# A nanobody against a Solitalea acyl carrier protein

An exposed methionine stands near the start of a helix on this acyl carrier protein from Solitalea, with the nanobody's framework and loops gathered around it. Further along come a second methionine, small hydrophobic residues and several acidic side chains. All structures and binding outcomes here come from computational prediction, not measurement.

Target sequence: MNNTEKLINVFSNALGINKEKVNEQLSYQSVKQWDSMAHMVLVAEIEDSFNINIQDKDITQMDTFGNTRNLLEKYNVQFD

Starting nanobody: QVQLQESGGGLVQAGGSLRLSCAASGRTISDFPVGWYRQAPGKERELVATIYADGSTDYADSVRGRFTIARDNAKNTVYLQMNSLNPEDTAVYYCNAVDLGGRRYGVEQYWGQGTQVTVSS

Predicted starting complex, target first:
């Protein structure tokens, strides 16, 4: 499983949405499922899945799937 | 293991107040963020209030200024005080507590069974 597929799965499971809804335009609160509680779950599941610790200042930048993927490159998570 | 039990729902006239309780057993939830969700018939579940471990809170715009979430760690309970209720607040209310603690098991989420709130005009 590549890191893109892994990230899509984390989003799908943490937010409780179908994988097909996980795309570059998916953003915080664009679906009711991505609320503040779900955001905390999502961050924690990403940290667990990629074995990283995301700094508080970076958490606010995790406002879309695309921005989240780009942020994770700072933490040495490579996306093909 | 955490078990959550909501209580305090019922029938109330518009303009009235109710206080919901989310009592936890099994483990202390003082370090868990806790959210109150509601679901009206035919609608998706929505988050209305959140209390974080540090005591800070957040509210949906539809309830801001009318609802207050509060934590009583001595009773292992989270409350939702609902004032100025209107018929659009009619829903089943659920509490959700999330263990974001260490990496031992990943994230654990706990849900109550829900309590019905009905606001008559």
């Amino acid at each position: 499983m590549n890191n893109t597929e892994k990230l899509i799965n984390v989003f799908s499971n943490a937010l409780g949405i179908n994988k097909e809804k996980v795309n570059e335009q998916l953003s915080y609160q664009s679906v009711k499922q991505w609320d503040s509680m779900a955001h905390m779950v999502l961050v924690a599941e990403i940290e667990d899945s990629f074995n990283i610790n995301i700094q508080d200042k970076d958490i606010t930048q995790m406002d879309t799937f695309g921005n989240t993927r780009n942020l994770l490159e700072k933490y040495n998570v490579q996306f093909d | 293991q955490v078990q959550l039990q909501e209580s305090g729902g019922g029938l109330v006239q518009a303009g009235g107040s109710l206080r919901l309780s989310c009592a936890a057993s099994g483990r202390t939830i003082s370090d868990f963020p806790v959210g109150w969700y509601r679901q009206a018939p035919g609608k998706e579940r929505e988050l209305v209030a959140t209390i974080y471990a540090d005591g800070s809170t957040d509210y949906a715009d539809s309830v801001r200024g009318r609802f207050t979430i509060a934590r009583d760690n001595a009773k292992n309970t989270v409350y939702l005080q609902m004032n100025s209720l209107n018929p659009e607040d009619t829903a089943v209310y659920y509490c959700n507590a999330v263990d974001l603690g260490g990496r031992r098991y990943g994230v654990e989420q706990y849900w109550g069974q829900g309590t019905q709130v009905t606001v008559s005009s």

Numbering is sequential along each chain, with no antibody scheme. That first methionine is target M37, followed along the helix by M40, V41, A44, E45, E47 and D48. Each round edits the incumbent, meaning the best nanobody so far, and is judged against it.

## The methionine patch and its surroundings

Round 1 is P33→Y + L100→V. Binder P33, in CDR1, rests on target M37 and M40, while L100, in CDR3, rests on M40. The pair is predicted to underperform the incumbent by a wide margin. No reliable pose emerges, so there are no new contacts to read, and either edit could be responsible.

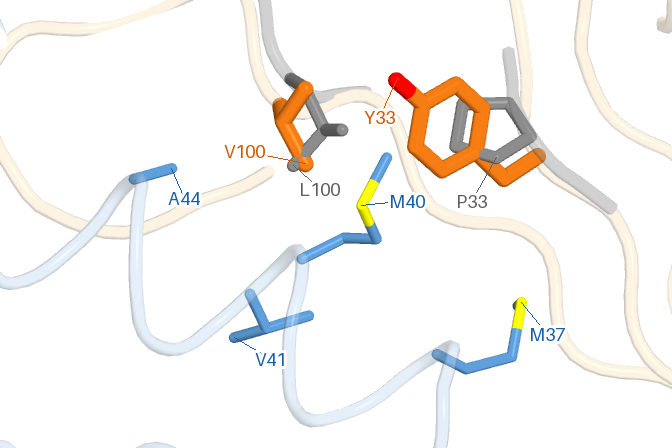
P33→Y + L100→V near target M37, M40, V41 and A44, with old side chains gray, new ones orange and target residues blue. In every panel, a dashed line is a polar contact in that particular model; the text counts only contacts that most of the models share.

Round 2 is T50→V + D58→E, both in CDR2. T50 hydrogen-bonds to target S36 and lies against M37, whereas D58 has no lasting contact. Grafting these onto the incumbent improves its predicted grip, and both are kept. V50 stays on M37, and E58 takes over the bond to S36. Plausibly valine suits the greasy methionine while the longer acid reaches the hydroxyl, though neither edit is tested alone. Elsewhere, binder E46 gains a salt bridge with target K32, and binder R103 a hydrogen bond to target N53.

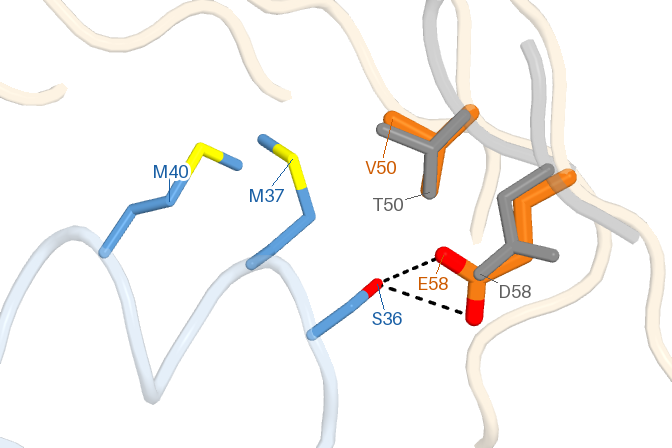
T50→V + D58→E beside target S36, M37 and M40.

Round 3 is V34→K + L100→V. V34, in CDR1, only grazes target M37, and L100 lies on M40. Swapping these in is expected to leave a much weaker binder. K34 still grazes M37, V100 hardly reaches M40, and binder E44 picks up a hydrogen bond to target Q33. The shorter valine may cover M40 poorly, but position 34 normally points into a nanobody's core, where lysine could also do harm.

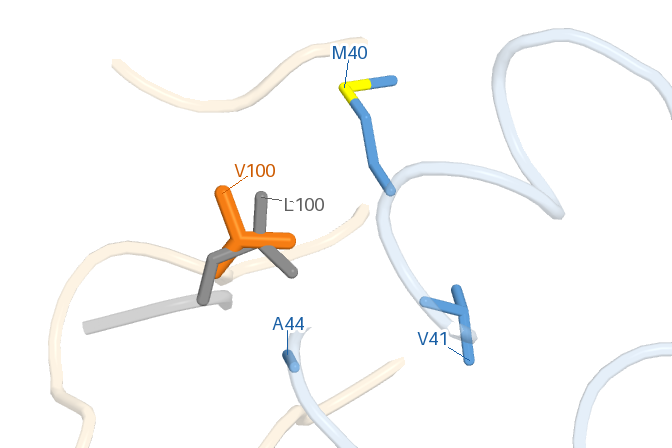
L100→V with target M40, V41 and A44.

## CDR3 along the helix and the following loop

Round 4 is L100→T + R103→K. L100 sits on target M40, while R103 leans on target N53 and hydrogen-bonds to it and to the I52 backbone. For this variant, predicted binding deteriorates. T100 contacts A44 instead of M40, K103 keeps only the bond to N53, and the bridge from binder E46 to target K32 disappears. Threonine offers less hydrophobic surface and lysine fewer hydrogen-bonding options, so both may contribute.

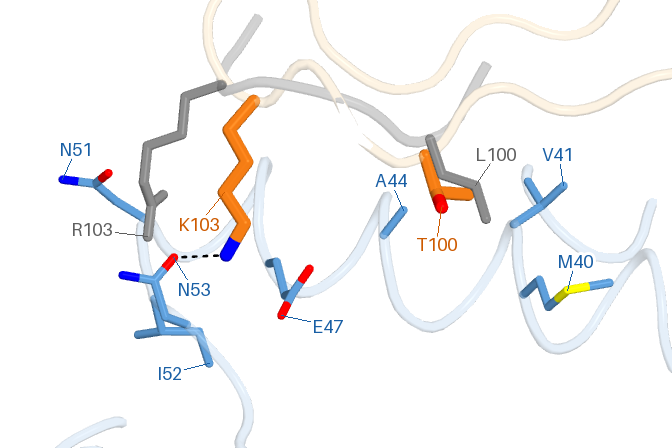
L100→T + R103→K among target M40, V41, A44, E47, N51, I52 and N53.

Round 5 is P33→V + R103→W. P33 now touches target M40, and R103 holds the target loop at I52 and N53. In the modelling, these edits appear to compromise binding severely. The variant has no dependable pose. Tryptophan seems a poor substitute for arginine's flexible, polar reach, but the lost proline could matter as much.

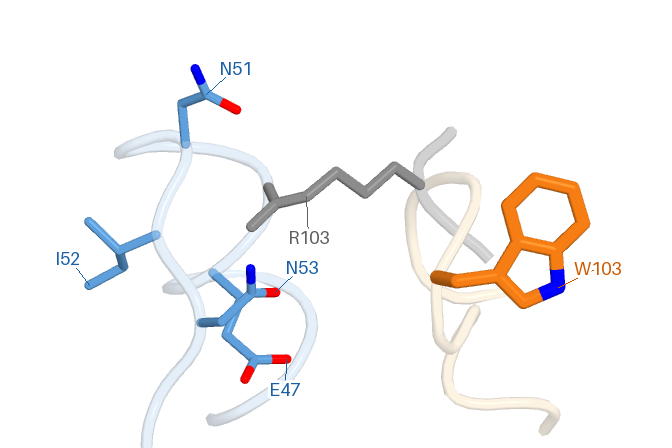
R103→W near target E47, N51, I52 and N53, with the variant laid onto the earlier design's pose.

Round 6 is Y105→S + V107→K + E108→K, all in CDR3. Y105 brushes target D48, V107 lies across V41, A44 and E45, and E108 has no stable partner. Assuming the binder acquires all three, the complex is predicted to be more stable, and they are carried forward.

The S105 backbone now hydrogen-bonds to target D48. K107 makes no persistent contact, but K108 lies along A44 and E45 and forms a salt bridge with D48. Replacing a negative charge with positive ones beside an acidic patch is the likely benefit, although the edits are not separated. The gain comes despite losing the link between binder E46 and target K32.

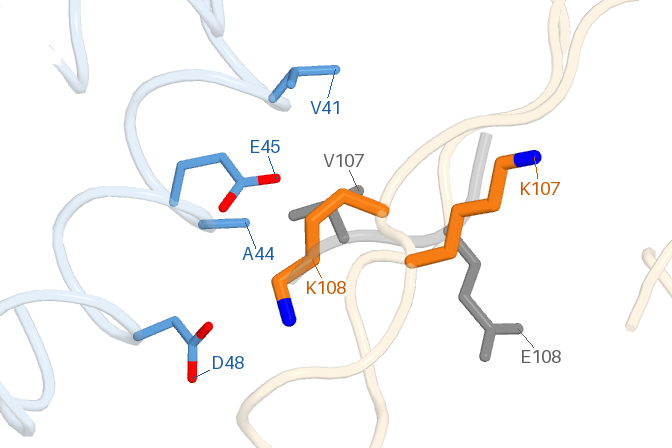
V107→K + E108→K facing target V41, A44, E45 and D48.

Round 7 is S105→R + K108→Y. S105 bonds through its backbone to target D48, and K108 runs over A44 and E45 to pair with the same aspartate. This set is predicted to underperform the incumbent. R105 finds no regular partner, while Y108 covers V41, A44 and E45 and hydrogen-bonds to E45. Both links to D48 are gone, and the added packing apparently does not compensate.

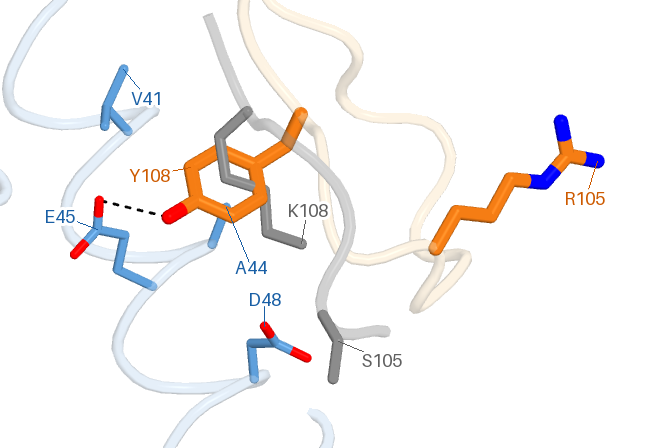
S105→R + K108→Y beside target V41, A44, E45 and D48.

Round 8 is S105→R + K108→N, again replacing the serine bonded to target D48 and the lysine that spans A44, E45 and D48. Grafting this pair on leaves the predicted grip about unchanged, so the incumbent stays. R105 is again idle, but N108 rests on A44 and E45 and hydrogen-bonds to E45 and D48. Binder V98 also reaches target M40.

Only position 108 differs from the previous variant, so asparagine fares better than tyrosine in this background, perhaps because it still engages D48. A formal salt bridge seems dispensable here.

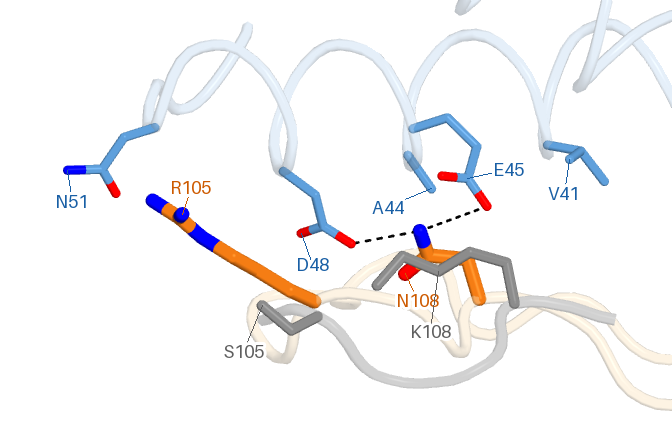
S105→R + K108→N with target V41, A44, E45, D48 and N51.

## CDR1 and the other contact loops

Round 9 is P33→Y + R104→Y. P33 touches target M40, while R104 leans on N51 and hydrogen-bonds to N51, N53 and the I52 backbone. Swapping in the two tyrosines should, by prediction, leave a far weaker binder. Y33 contacts both methionines, but binder Y52 loses M40 and Y104 makes no lasting contact. The large ring at 33 may displace its neighbour, and losing the arginine's bonds could add to the cost.

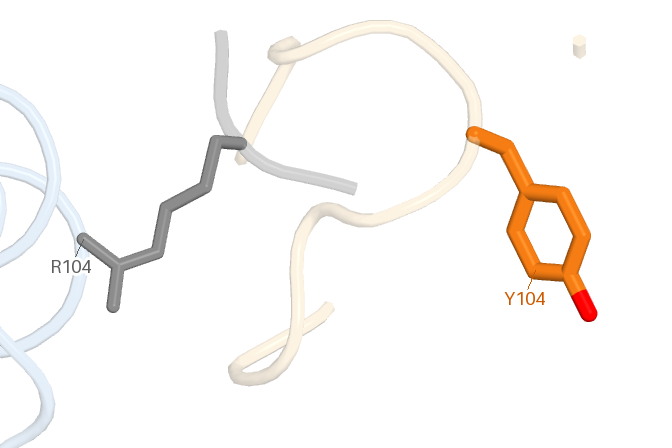
R104→Y, with the old binder laid onto the new pose and no target residue close enough to draw.

Round 10 is P33→W + L100→D, changing two residues that rest on target M40. For this variant, computed binding deteriorates sharply. W33 touches M37 and M40, D100 leaves the interface, and binder Y52 again loses M40. Binder V98 gains M40 and R104 bonds to the target N51 backbone, without rescuing the result. A carboxylate is an unlikely partner for methionine, and tryptophan may crowd the patch.

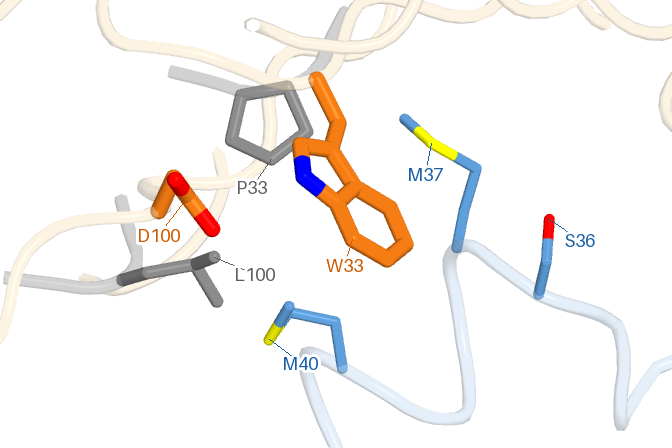
P33→W + L100→D near target S36, M37 and M40.

Round 11 is Y52→L + K108→E. Y52, in CDR2, lies on target M40, and K108 contacts A44, E45 and D48. According to the predictions, the pair appears to compromise binding. L52 keeps M40, but E108 has no steady partner and binder N96 loses its contact with M37. Repulsion between E108 and the acidic helix is the natural suspect, though the leucine's share is unknown.

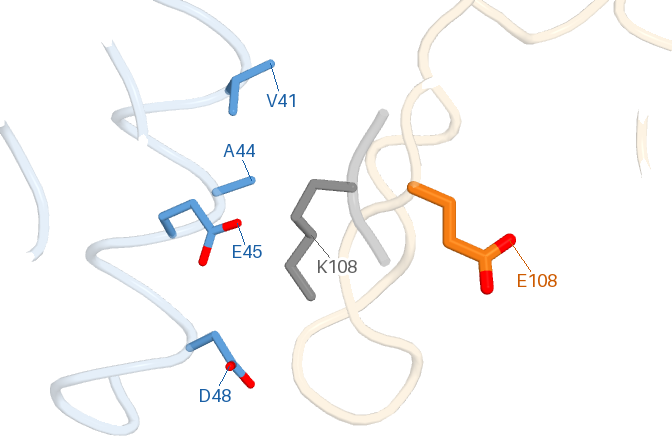
K108→E opposite target V41, A44, E45 and D48.

Round 12 is P33→L + E58→D. P33 sits against target M40, and E58 hydrogen-bonds to S36. With these edits, the modelled complex is much less stable. L33 touches both methionines, yet D58 no longer reaches S36. Binder Y37 also loses its packing on target D35, and V98 its packing on M37. The shorter acid and bulkier residue at 33 may together disturb how the binder seats.

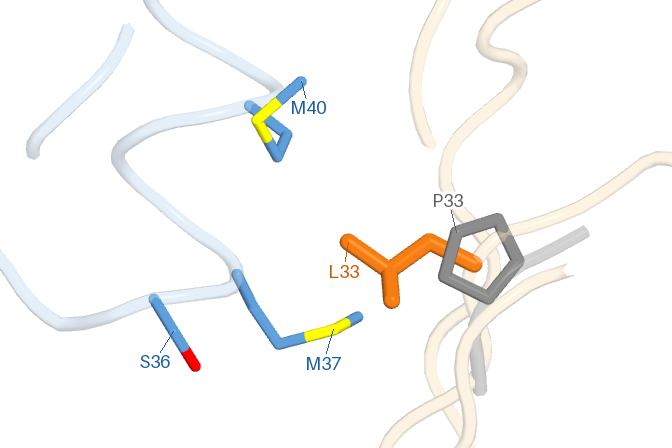
P33→L beside target S36, M37 and M40.

Round 13 is V98→W + R104→F + Q109→F, all in CDR3. V98 contacts target M37 and V41, R104 bonds to the N51–N53 stretch, and Q109 lies on V41. The set is predicted to fall far behind the incumbent. No trustworthy pose is found. The aromatics may overfill the space around V41, and phenylalanine cannot replace arginine's hydrogen bonds, but both explanations are guesses.

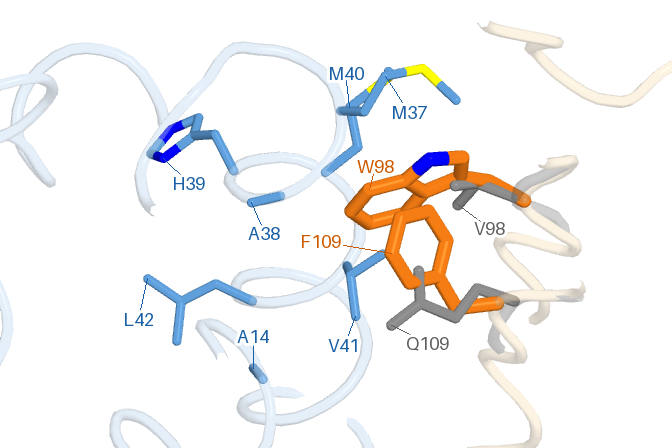
V98→W + Q109→F near target A14 and M37 through L42, with the variant laid onto the earlier design's pose.

## Packing around the methionines

Round 14 is P33→T + N96→A + L100→I. P33 and L100 touch target M40, and N96, at the base of CDR3, touches M37. Grafting these on leaves the expected grip roughly unchanged, and they are not adopted. T33 contacts both methionines, A96 only skims M37 and I100 only skims M40, while binder V98 gains M40. The new packing may offset what is lost. Proline is evidently replaceable in this combination, as is close contact from position 100.

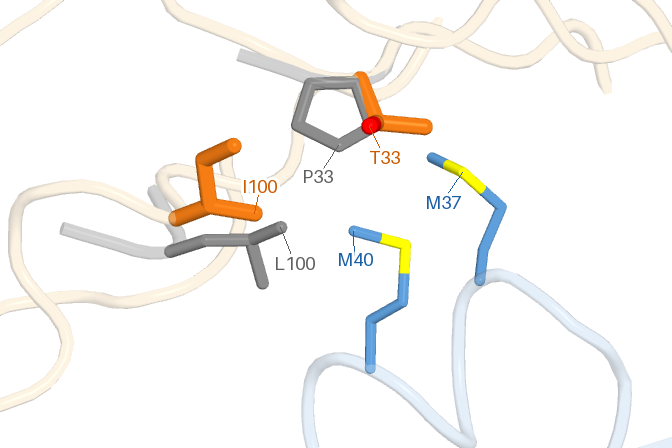
P33→T + L100→I against target M37 and M40.

Round 15 is P33→Y + G35→R + K108→R. P33 rests on target M40, G35 in CDR1 just brushes M37, and K108 spans A44, E45 and D48. Swapping these in is predicted to leave a much weaker binder. There is no convincing pose to inspect. Arginine preserves the charge at 108, so added bulk at 33 and 35 seems the likelier problem.

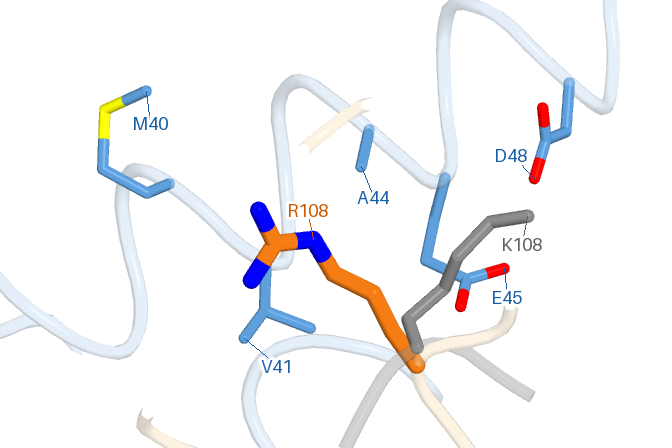
K108→R near target M40, V41, A44, E45 and D48.

Round 16 is P33→A + L100→Q, both replacing contacts with target M40. For this variant, predicted binding deteriorates greatly. A33 touches M37 instead, Q100 stays on M40, and binder V98 gains M40. Those modest changes do not explain so large a drop. Altered loop shape or a polar amide on the hydrophobic patch might contribute.

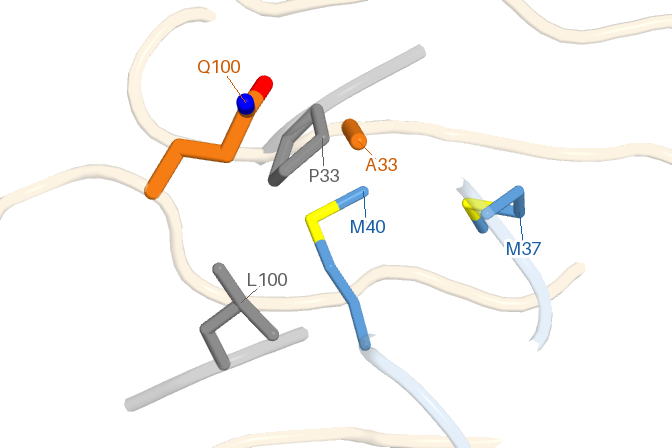
P33→A + L100→Q beside target M37 and M40.

Round 17 is Y52→K + V98→L. Y52 lies on target M40, and V98 on M37 and V41. In the calculations, the pair appears to boost binding, and it becomes the incumbent. K52 keeps M40, presumably through its hydrocarbon stem, while L98 reaches M37, M40 and V41 together. Binder K108 adds a salt bridge with target E45. Leucine may fill the patch better, and extra positive charge may suit the acidic target, but neither edit can claim the gain alone.

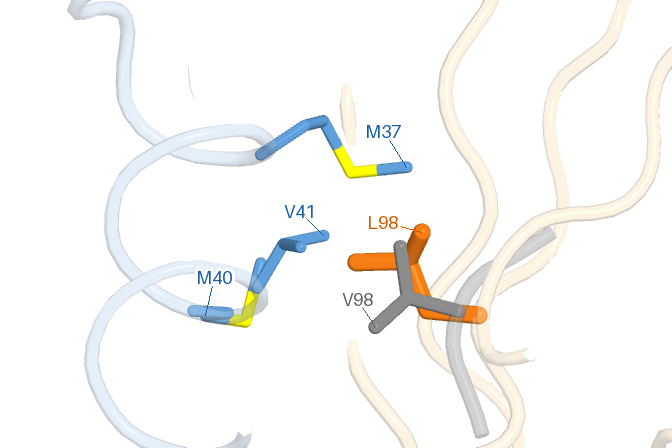
V98→L among target M37, M40 and V41.

Round 18 is P33→G + G35→A + G102→F. P33 touches target M40, G35 grazes M37, and G102 in CDR3 has no regular contact. Assuming the binder acquires these, the predicted complex is far less stable. No credible pose results. Moving glycines and removing a proline could reshape the loops, but the cause is unresolved.

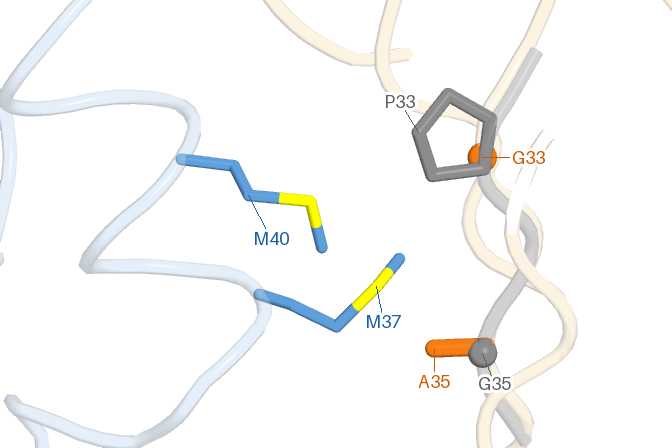
P33→G + G35→A near target M37 and M40, with the variant laid onto the earlier design's pose.

## What this target wants

The best design is the round 17 incumbent, carrying T50→V + Y52→K + D58→E + V98→L + Y105→S + V107→K + E108→K. It is predicted to bind far better than the starting nanobody, with moderate confidence in the interface.

Final nanobody: QVQLQESGGGLVQAGGSLRLSCAASGRTISDFPVGWYRQAPGKERELVAVIKADGSTEYADSVRGRFTIARDNAKNTVYLQMNSLNPEDTAVYYCNALDLGGRRSGKKQYWGQGTQVTVSS

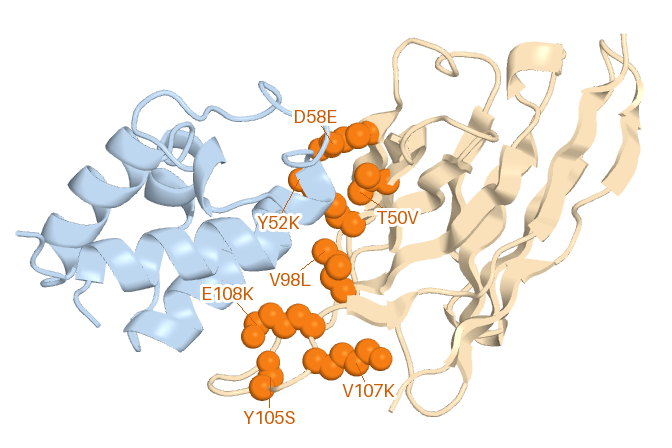
The whole final complex, with the target pale blue, the binder pale orange and side chains that differ from the start as orange spheres.

The predictions favor close, mostly hydrophobic cover for target M37, M40 and V41. Binder Y37, L47, V50, N96 and L98 surround M37, while P33, K52, L98 and L100 meet M40, and L98 and Q109 meet V41. Proline at 33 and leucine at 100 are the safest choices. Threonine and isoleucine there break even in one combination, and every other variant changing either position loses ground, always with accompanying edits.

At the edges, the predictions favor polar partners with enough reach: binder Y37 for target D35, E58 for S36, and R103 for N53. Arginine is also preferred at 104, although in the final model its backbone bonds to target D48. Position 108 suits a lysine that can pair with target E45 and D48, with asparagine a plausible alternative.

The modelled results argue against an acid at binder 100 or 108, a shorter acid at 58, bulky residues at 33, replacing G35, and aromatics at 98, 103 or 104. Since these changes all came in combinations, treat each as a warning rather than a rule.